# Mutating a nanobody against a STAS-like domain-containing protein

The target is a STAS-like domain-containing protein from Rhodobacterales.

Target sequence: MVIFVNGVVPSCDTAQQGYAVFKVLSNALSHSDKPIRVDFAHIPNVTSSFVNTAFIPLLDALPFDEIKRRVVVVGANRQIANMLRTRMSAHSQRKAVAA

Starting nanobody, numbered sequentially along the chain: EVQLVESGGGLVQPGGSLRLSCAASGRTDDIMIMAWFRQAPGQEREFVAGIQVVLGSTLYADSVRGRFTNSRDNSKNTLYLQMNSLRAEDTAVYYCAAKPPGDDISYSRRNLYDYWGQGTLVTVSS

Modelled complex:
Amino acid sequence: MVIFVNGVVPSCDTAQQGYAVFKVLSNALSHSDKPIRVDFAHIPNVTSSFVNTAFIPLLDALPFDEIKRRVVVVGANRQIANMLRTRMSAHSQRKAVAA
Amino acid sequence: EVQLVESGGGLVQPGGSLRLSCAASGRTDDIMIMAWFRQAPGQEREFVAGIQVVLGSTLYADSVRGRFTNSRDNSKNTLYLQMNSLRAEDTAVYYCAAKPPGDDISYSRRNLYDYWGQGTLVTVSS
């Protein structure tokens, strides 16, 4: 399955936009064990507000290794790829302390 | 644009149980976390339990962990609080609250919750 980010939101600037993507992604993950492709074509950048709501809440339910296996980011430029990687990695290291 | 209506409060003896309900209606698409807060007379409103509405991840205040269970019926947009082993200190008005997406994804911070119900009174008294 492929989720076209620009088909869900016009930009990746706000927490509300991130949550819209999160809902689509979470639904896809609950429906299939196969990798979900998240395509950032036509998206020039993402904010931390977007990432905090689009991807970070998955760490409440799934280990980071499983997320990396099941959620495949495609079409992301360097800024997007770096933002996703650094924020997911940092938050996953803090998850064991939170709760 | 979100309306929250609590029900299920009442008078119960210590050690008893109650189940609270909160029906959500309106623009519920923008709700990230639903939670229960409570307020005893002369005290500030305090966090009790919260749930991430899509994943079902839950967080409990230490004072209720193991006694209260937060759950959600996805098909009805209804939040439940099952309260067991009730104690006199659980006496309060219980509020349902809803939090939209924002930079702070914390469950327990009252000021992040935009929508509040009217509250339902729980009295634990012998």

All structures and binding effects described here are computed, and none has been measured.

## Y107R

Y107, in the nanobody's CDR3, only grazes the target's D60. With arginine in its place, the mutant ranks about level with the starting sequence, which remains the parent.

R107 forms a salt bridge with D60. The nanobody's Q52 also gains a hydrogen bond to D60, but loses its bond to the target's Y19 and its contact with F22. These gains and losses may cancel.

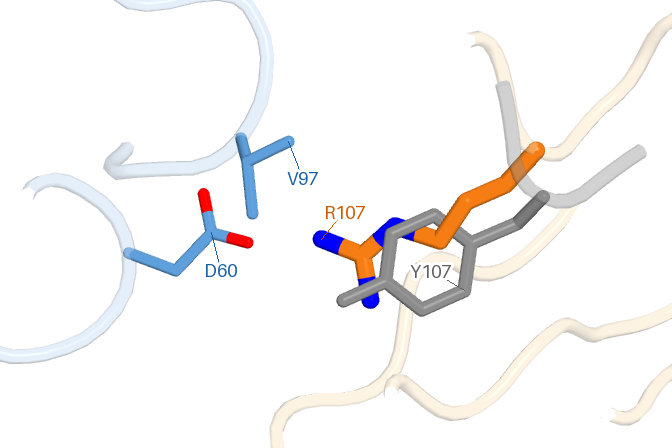
Y107R near target D60 and V97, with the old side chain in gray, the new one in orange and target residues in blue. Here and below, any dashes link polar atoms that lie close in one sampled model; only those that persist from model to model count as bonds in the text.

## I31T

I31, in CDR1, hydrogen-bonds through its backbone to the target's Y19. Mutation to threonine is predicted to impair binding greatly.

The mutant cannot be placed reliably on the target. Threonine has the same backbone groups, so the loss may reflect a need for isoleucine's larger, nonpolar side chain to support the loop.

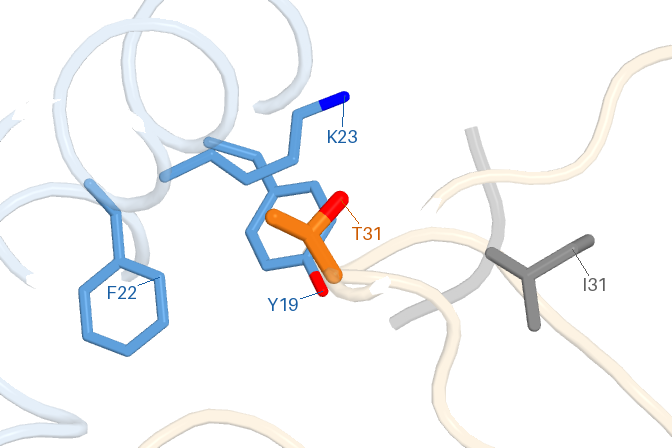
I31T laid onto the parent's pose, with target Y19, F22 and K23.

## Y107F

Phenylalanine removes only the hydroxyl from the nanobody's Y107, which lightly touches the target's D60. Predicted affinity is lower.

The modelled binding arrangement is uncertain. Since arginine is tolerated here, a polar tip may matter more than an aromatic ring beside the acidic D60.

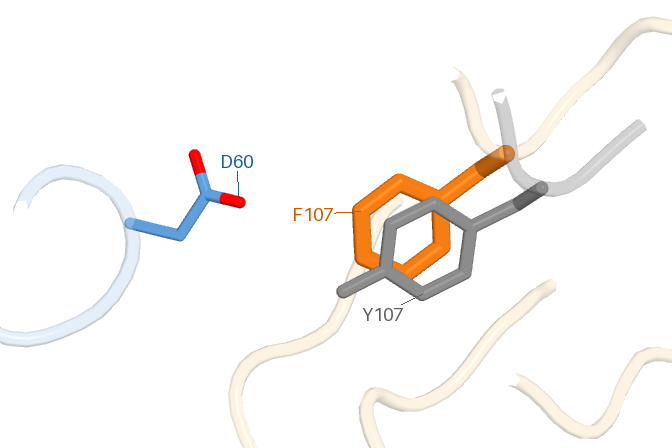
Y107F beside target D60.

## M32N

M32, in CDR1, lies against the target's Y19 and T53. The asparagine mutant ranks far lower than the parent sequence.

No dependable pose emerges. Methionine's long, flexible, nonpolar side chain probably fills a space that a short amide cannot.

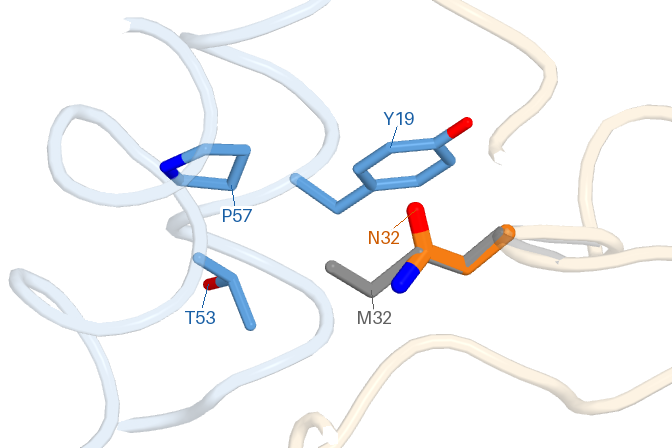
M32N laid onto the parent's pose, with target Y19, T53 and P57.

## G102N

G102, in CDR3, makes only marginal contact with the target's A15 and T53. Asparagine here is predicted to improve binding, and the mutant becomes the parent sequence.

N102 is just as peripheral. The neighboring D103 now rests against the target's S49, while the nanobody's Q52 loses its hydrogen bond to Y19. These contacts do not clearly explain the gain, though replacing flexible glycine may steady the loop.

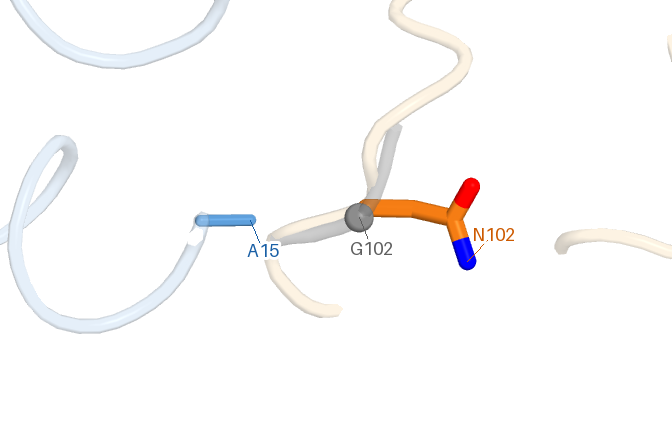
G102N near target A15.

## I31M

This mutation puts unbranched methionine at the nanobody's I31, whose backbone bonds to the target's Y19. Predicted affinity is much lower.

The mutant's position on the target is unresolved. Both methionine and threonine fare badly, suggesting that neither nonpolar character nor branching alone is enough.

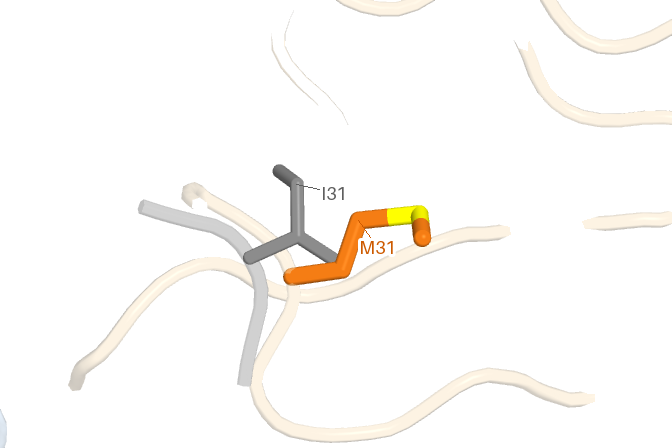
I31M, with no target residue close enough to be drawn.

## I31L

Leucine is an isomer of the nanobody's I31, the residue with a backbone bond to the target's Y19. The mutant ranks lower.

That bond survives, but contacts shift elsewhere. The nanobody's Q52 gains hydrogen bonds to the target's D60 and P57 backbone, and its S57 bonds to the A61 backbone. Meanwhile, the nanobody's M32, Q52 and P101 lose contact with the target's P57, F22 and A15, respectively. Isoleucine's exact shape may position CDR1 so that the surrounding side chains fit.

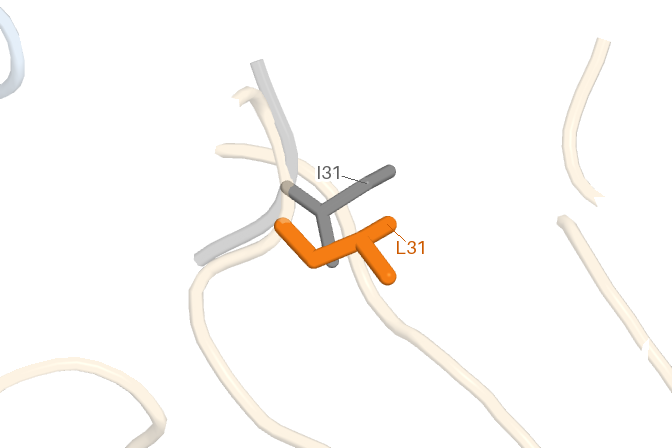
I31L, with no target residue near enough to appear.

## I105Y

I105, in CDR3, sits against the target's N52 and I56. Tyrosine leaves predicted affinity essentially unchanged, and the parent sequence stays.

Y105 keeps the I56 contact, gives up N52, reaches P57 and D60, and hydrogen-bonds to D60. The nanobody's Y107 also settles against D60, while its D103 loses close packing with S49. The site seems to have room for a larger residue, but the new contacts may only replace the old.

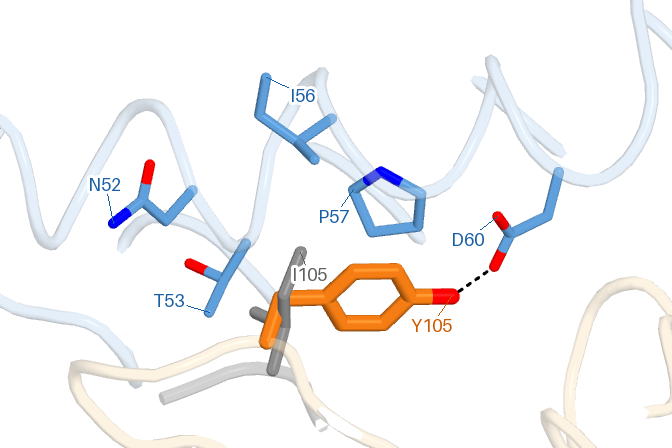
I105Y with target N52, T53, I56, P57 and D60.

## V54P

V54, in CDR2, contacts the target's aromatic Y19 and F22. The proline mutant ranks higher and joins G102N in the parent sequence.

P54 lies against F22 and S26. The nanobody's V53 gains a backbone hydrogen bond to Y19, its L55 reaches S26, and its Q52 bonds to D60. Proline restricts the backbone while offering a nonpolar ring, so it may hold CDR2 in a shape that suits this helical surface.

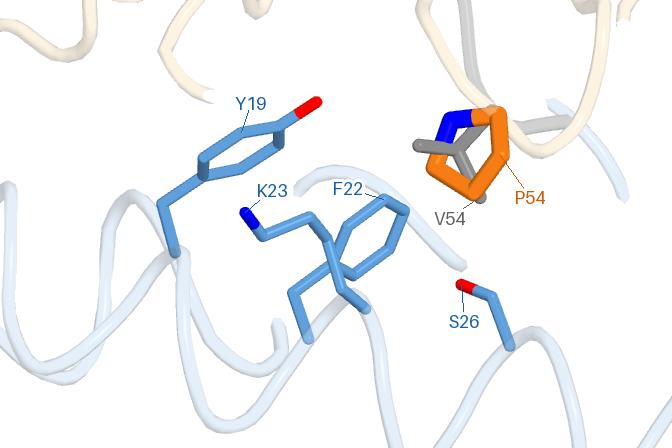
V54P with target Y19, F22, K23 and S26.

## I105V

Valine shortens the nanobody's I105, which touches the target's N52 and I56, by one carbon. The mutation is predicted to impair binding.

V105 retains N52 but no longer reaches I56, and the nanobody's Q52 loses its bond to D60. Isoleucine and tyrosine both reach I56, suggesting that this nonpolar contact matters.

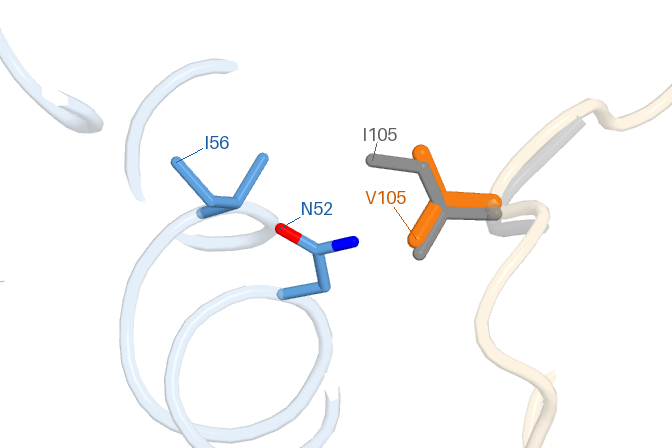
I105V with target N52 and I56.

## P101I

P101, in CDR3, nestles against the target's A15, Q16 and Y19. With isoleucine here, predicted affinity is lower.

I101 touches the same residues. In CDR2, S57 gains contact with the target's A61 but loses a hydrogen bond to the D60 backbone. The local contacts explain little, and the cost may lie in losing proline's constraint on the loop.

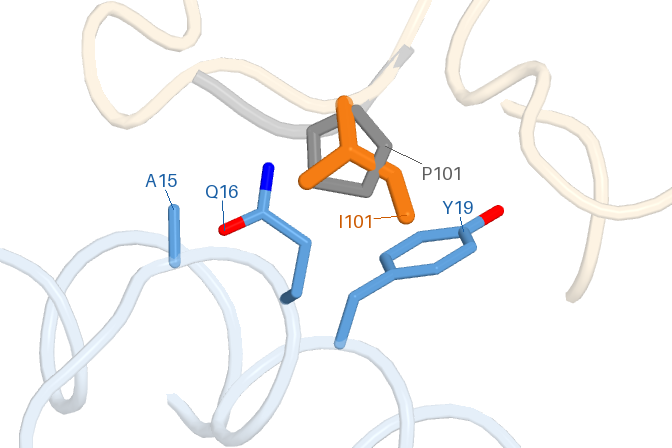
P101I with target A15, Q16 and Y19.

## P101L

Leucine next replaces the nanobody's P101 beside the target's A15, Q16 and Y19. This mutant ranks far lower.

The prediction gives no trustworthy pose. Like isoleucine, leucine is nonpolar but bulkier than proline and less restrictive of the backbone, and either difference could spoil the fit.

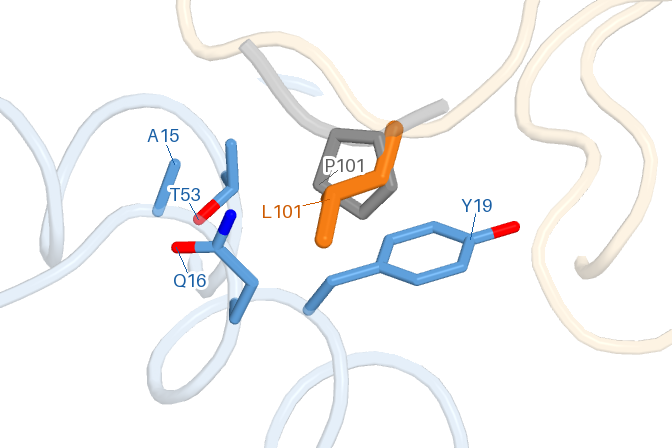
P101L with target A15, Q16, Y19 and T53.

## I33Y

I33, in CDR1, has no persistent contact with the target. Tyrosine is predicted to improve binding greatly, and the mutation is carried forward with G102N and V54P.

Y33 rests against the target's D60 and hydrogen-bonds to both D60 and R94. The nanobody's Q52, P54 and S57 gain packing against D60, Y19 and A61, respectively. Its V53 and Y107 lose hydrogen bonds to Y19 and D60, and D103 loses packing with S49.

Tyrosine's ring probably spans a gap that isoleucine leaves open. Its hydroxyl can both donate and accept hydrogen bonds, which suits a site with neighboring acidic and basic residues.

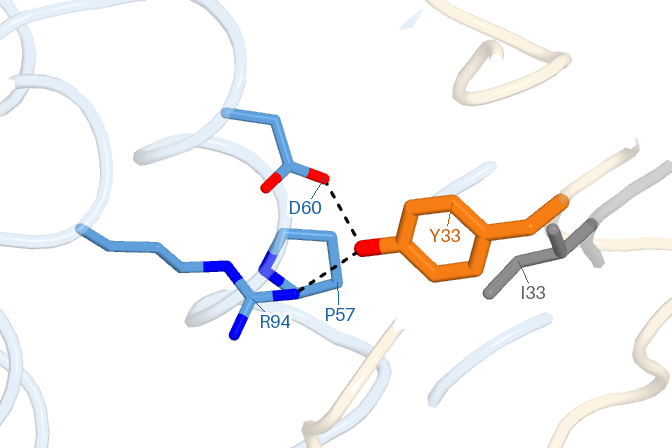
I33Y with target P57, D60 and R94.

## P101D

Aspartate introduces a negative charge where the nanobody's P101 meets the target's A15, Q16 and Y19. Predicted affinity is far lower.

The complex cannot be modelled with confidence. Burying a charge against these uncharged residues is probably costly, and, as with isoleucine and leucine, proline's ring is lost.

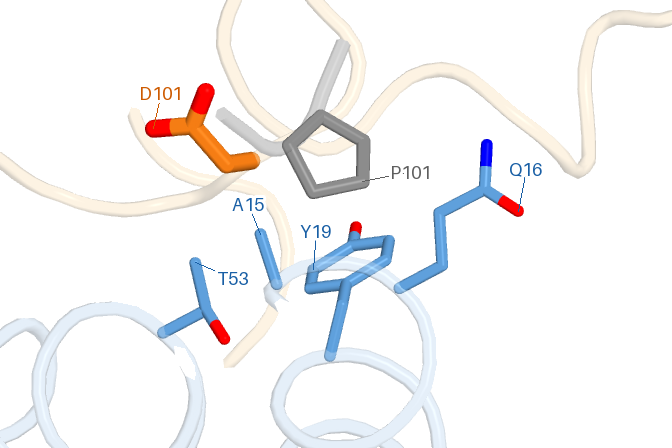
P101D laid onto the parent's pose, with target A15, Q16, Y19 and T53.

## T58I

The nanobody's T58, in CDR2, makes no lasting contact with the target. The isoleucine mutant ranks far below the parent sequence.

I58 makes none either, so the contacts do not explain the result. Threonine's hydroxyl may help maintain the nanobody's own structure.

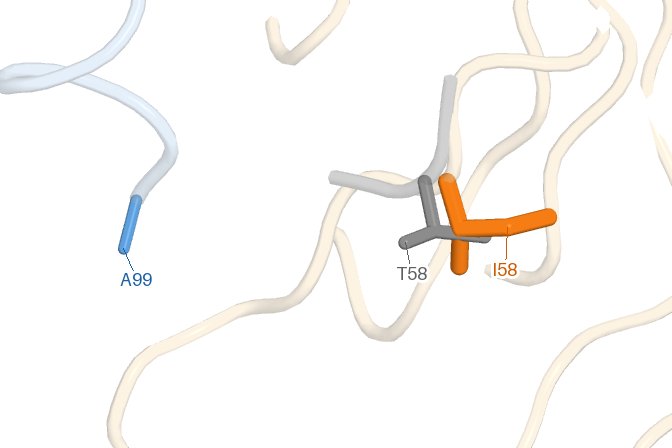
T58I near target A99.

## Y33Q

The nanobody's Y33 lies against the target's D60 and bonds to D60 and R94. Mutation to glutamine is predicted to impair binding severely.

Q33 fails to engage the target consistently. The nanobody's M32, Q52 and S57 lose packing against the target's P57, D60 and A61, respectively, although D103 regains packing with S49 and Y107 its bond to D60. Hydrogen-bonding groups appear insufficient without a rigid ring to position them.

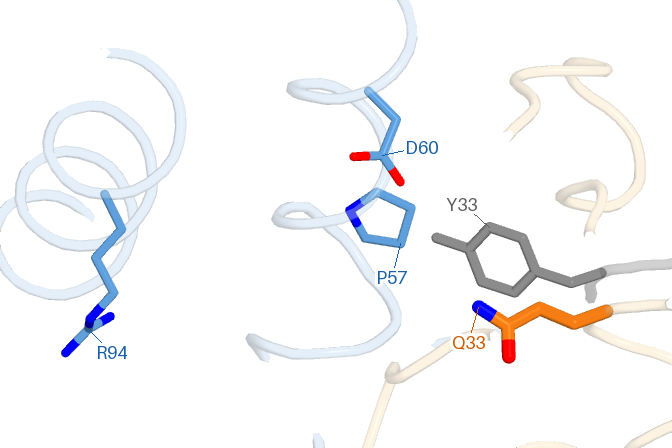
Y33Q with target P57, D60 and R94.

## Y33W

Tryptophan offers a larger ring system in place of the nanobody's Y33, the partner of the target's D60 and R94. The mutant ranks much lower.

W33 still touches D60 but forms neither hydrogen bond. The nanobody's M32 loses contact with T53, and its Q52 and S57 lose packing against D60. Together with isoleucine and glutamine, this suggests that the site needs tyrosine's combination of ring size and hydroxyl.

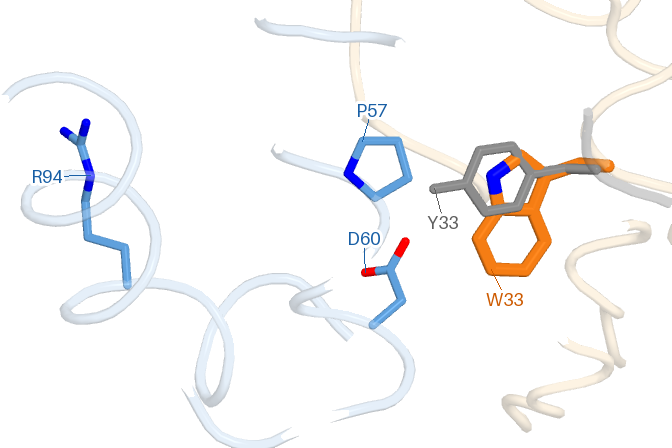
Y33W with target P57, D60 and R94.

## The final design and what the target favors

The best design carries I33Y, V54P and G102N. It ranks far higher than the starting nanobody, and its interface is predicted with confidence.

Final sequence: EVQLVESGGGLVQPGGSLRLSCAASGRTDDIMYMAWFRQAPGQEREFVAGIQVPLGSTLYADSVRGRFTNSRDNSKNTLYLQMNSLRAEDTAVYYCAAKPPNDDISYSRRNLYDYWGQGTLVTVSS

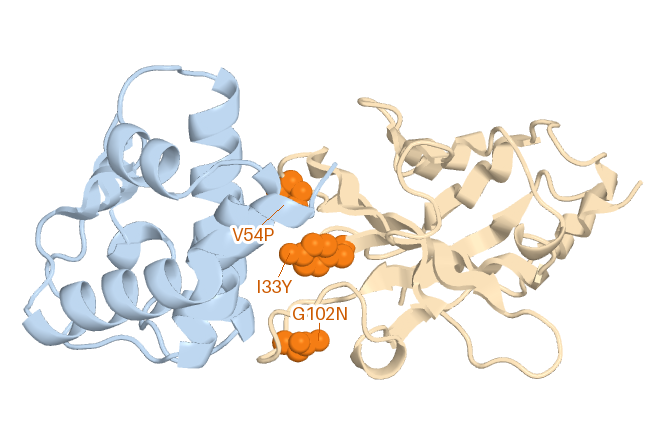
The final complex, with the target in pale blue, the nanobody in pale orange and the side chains that differ from the start as orange spheres.

The predictions favor nonpolar side chains against the target's helical surface. The nanobody's M32 covers Y19, T53 and P57, its P54 meets Y19 and F22, and its P101 fits against A15, Q16 and Y19. The nanobody's L55, never varied, adds contacts with F22, S26, L58 and A61. Position 105 appears to need enough length to reach the target's I56, as isoleucine and tyrosine do.

Around the target's D60 and R94, the predictions favor well-placed polar groups, above all tyrosine at nanobody position 33. The nanobody's Q52 and S57 add hydrogen bonds around D60, while its D103 bonds to S49 and N52. At position 107, tyrosine or arginine is preferred to phenylalanine.

The predictions also favor I31, T58 and N102 in the nanobody, whose side chains may act through its own conformation. They argue against replacing P101 or Y33, putting a short polar residue at 32, or shortening I105. Extra hydrogen bonds or a salt bridge bring no predicted gain in the mutants that lose packing elsewhere without engaging a new part of the target.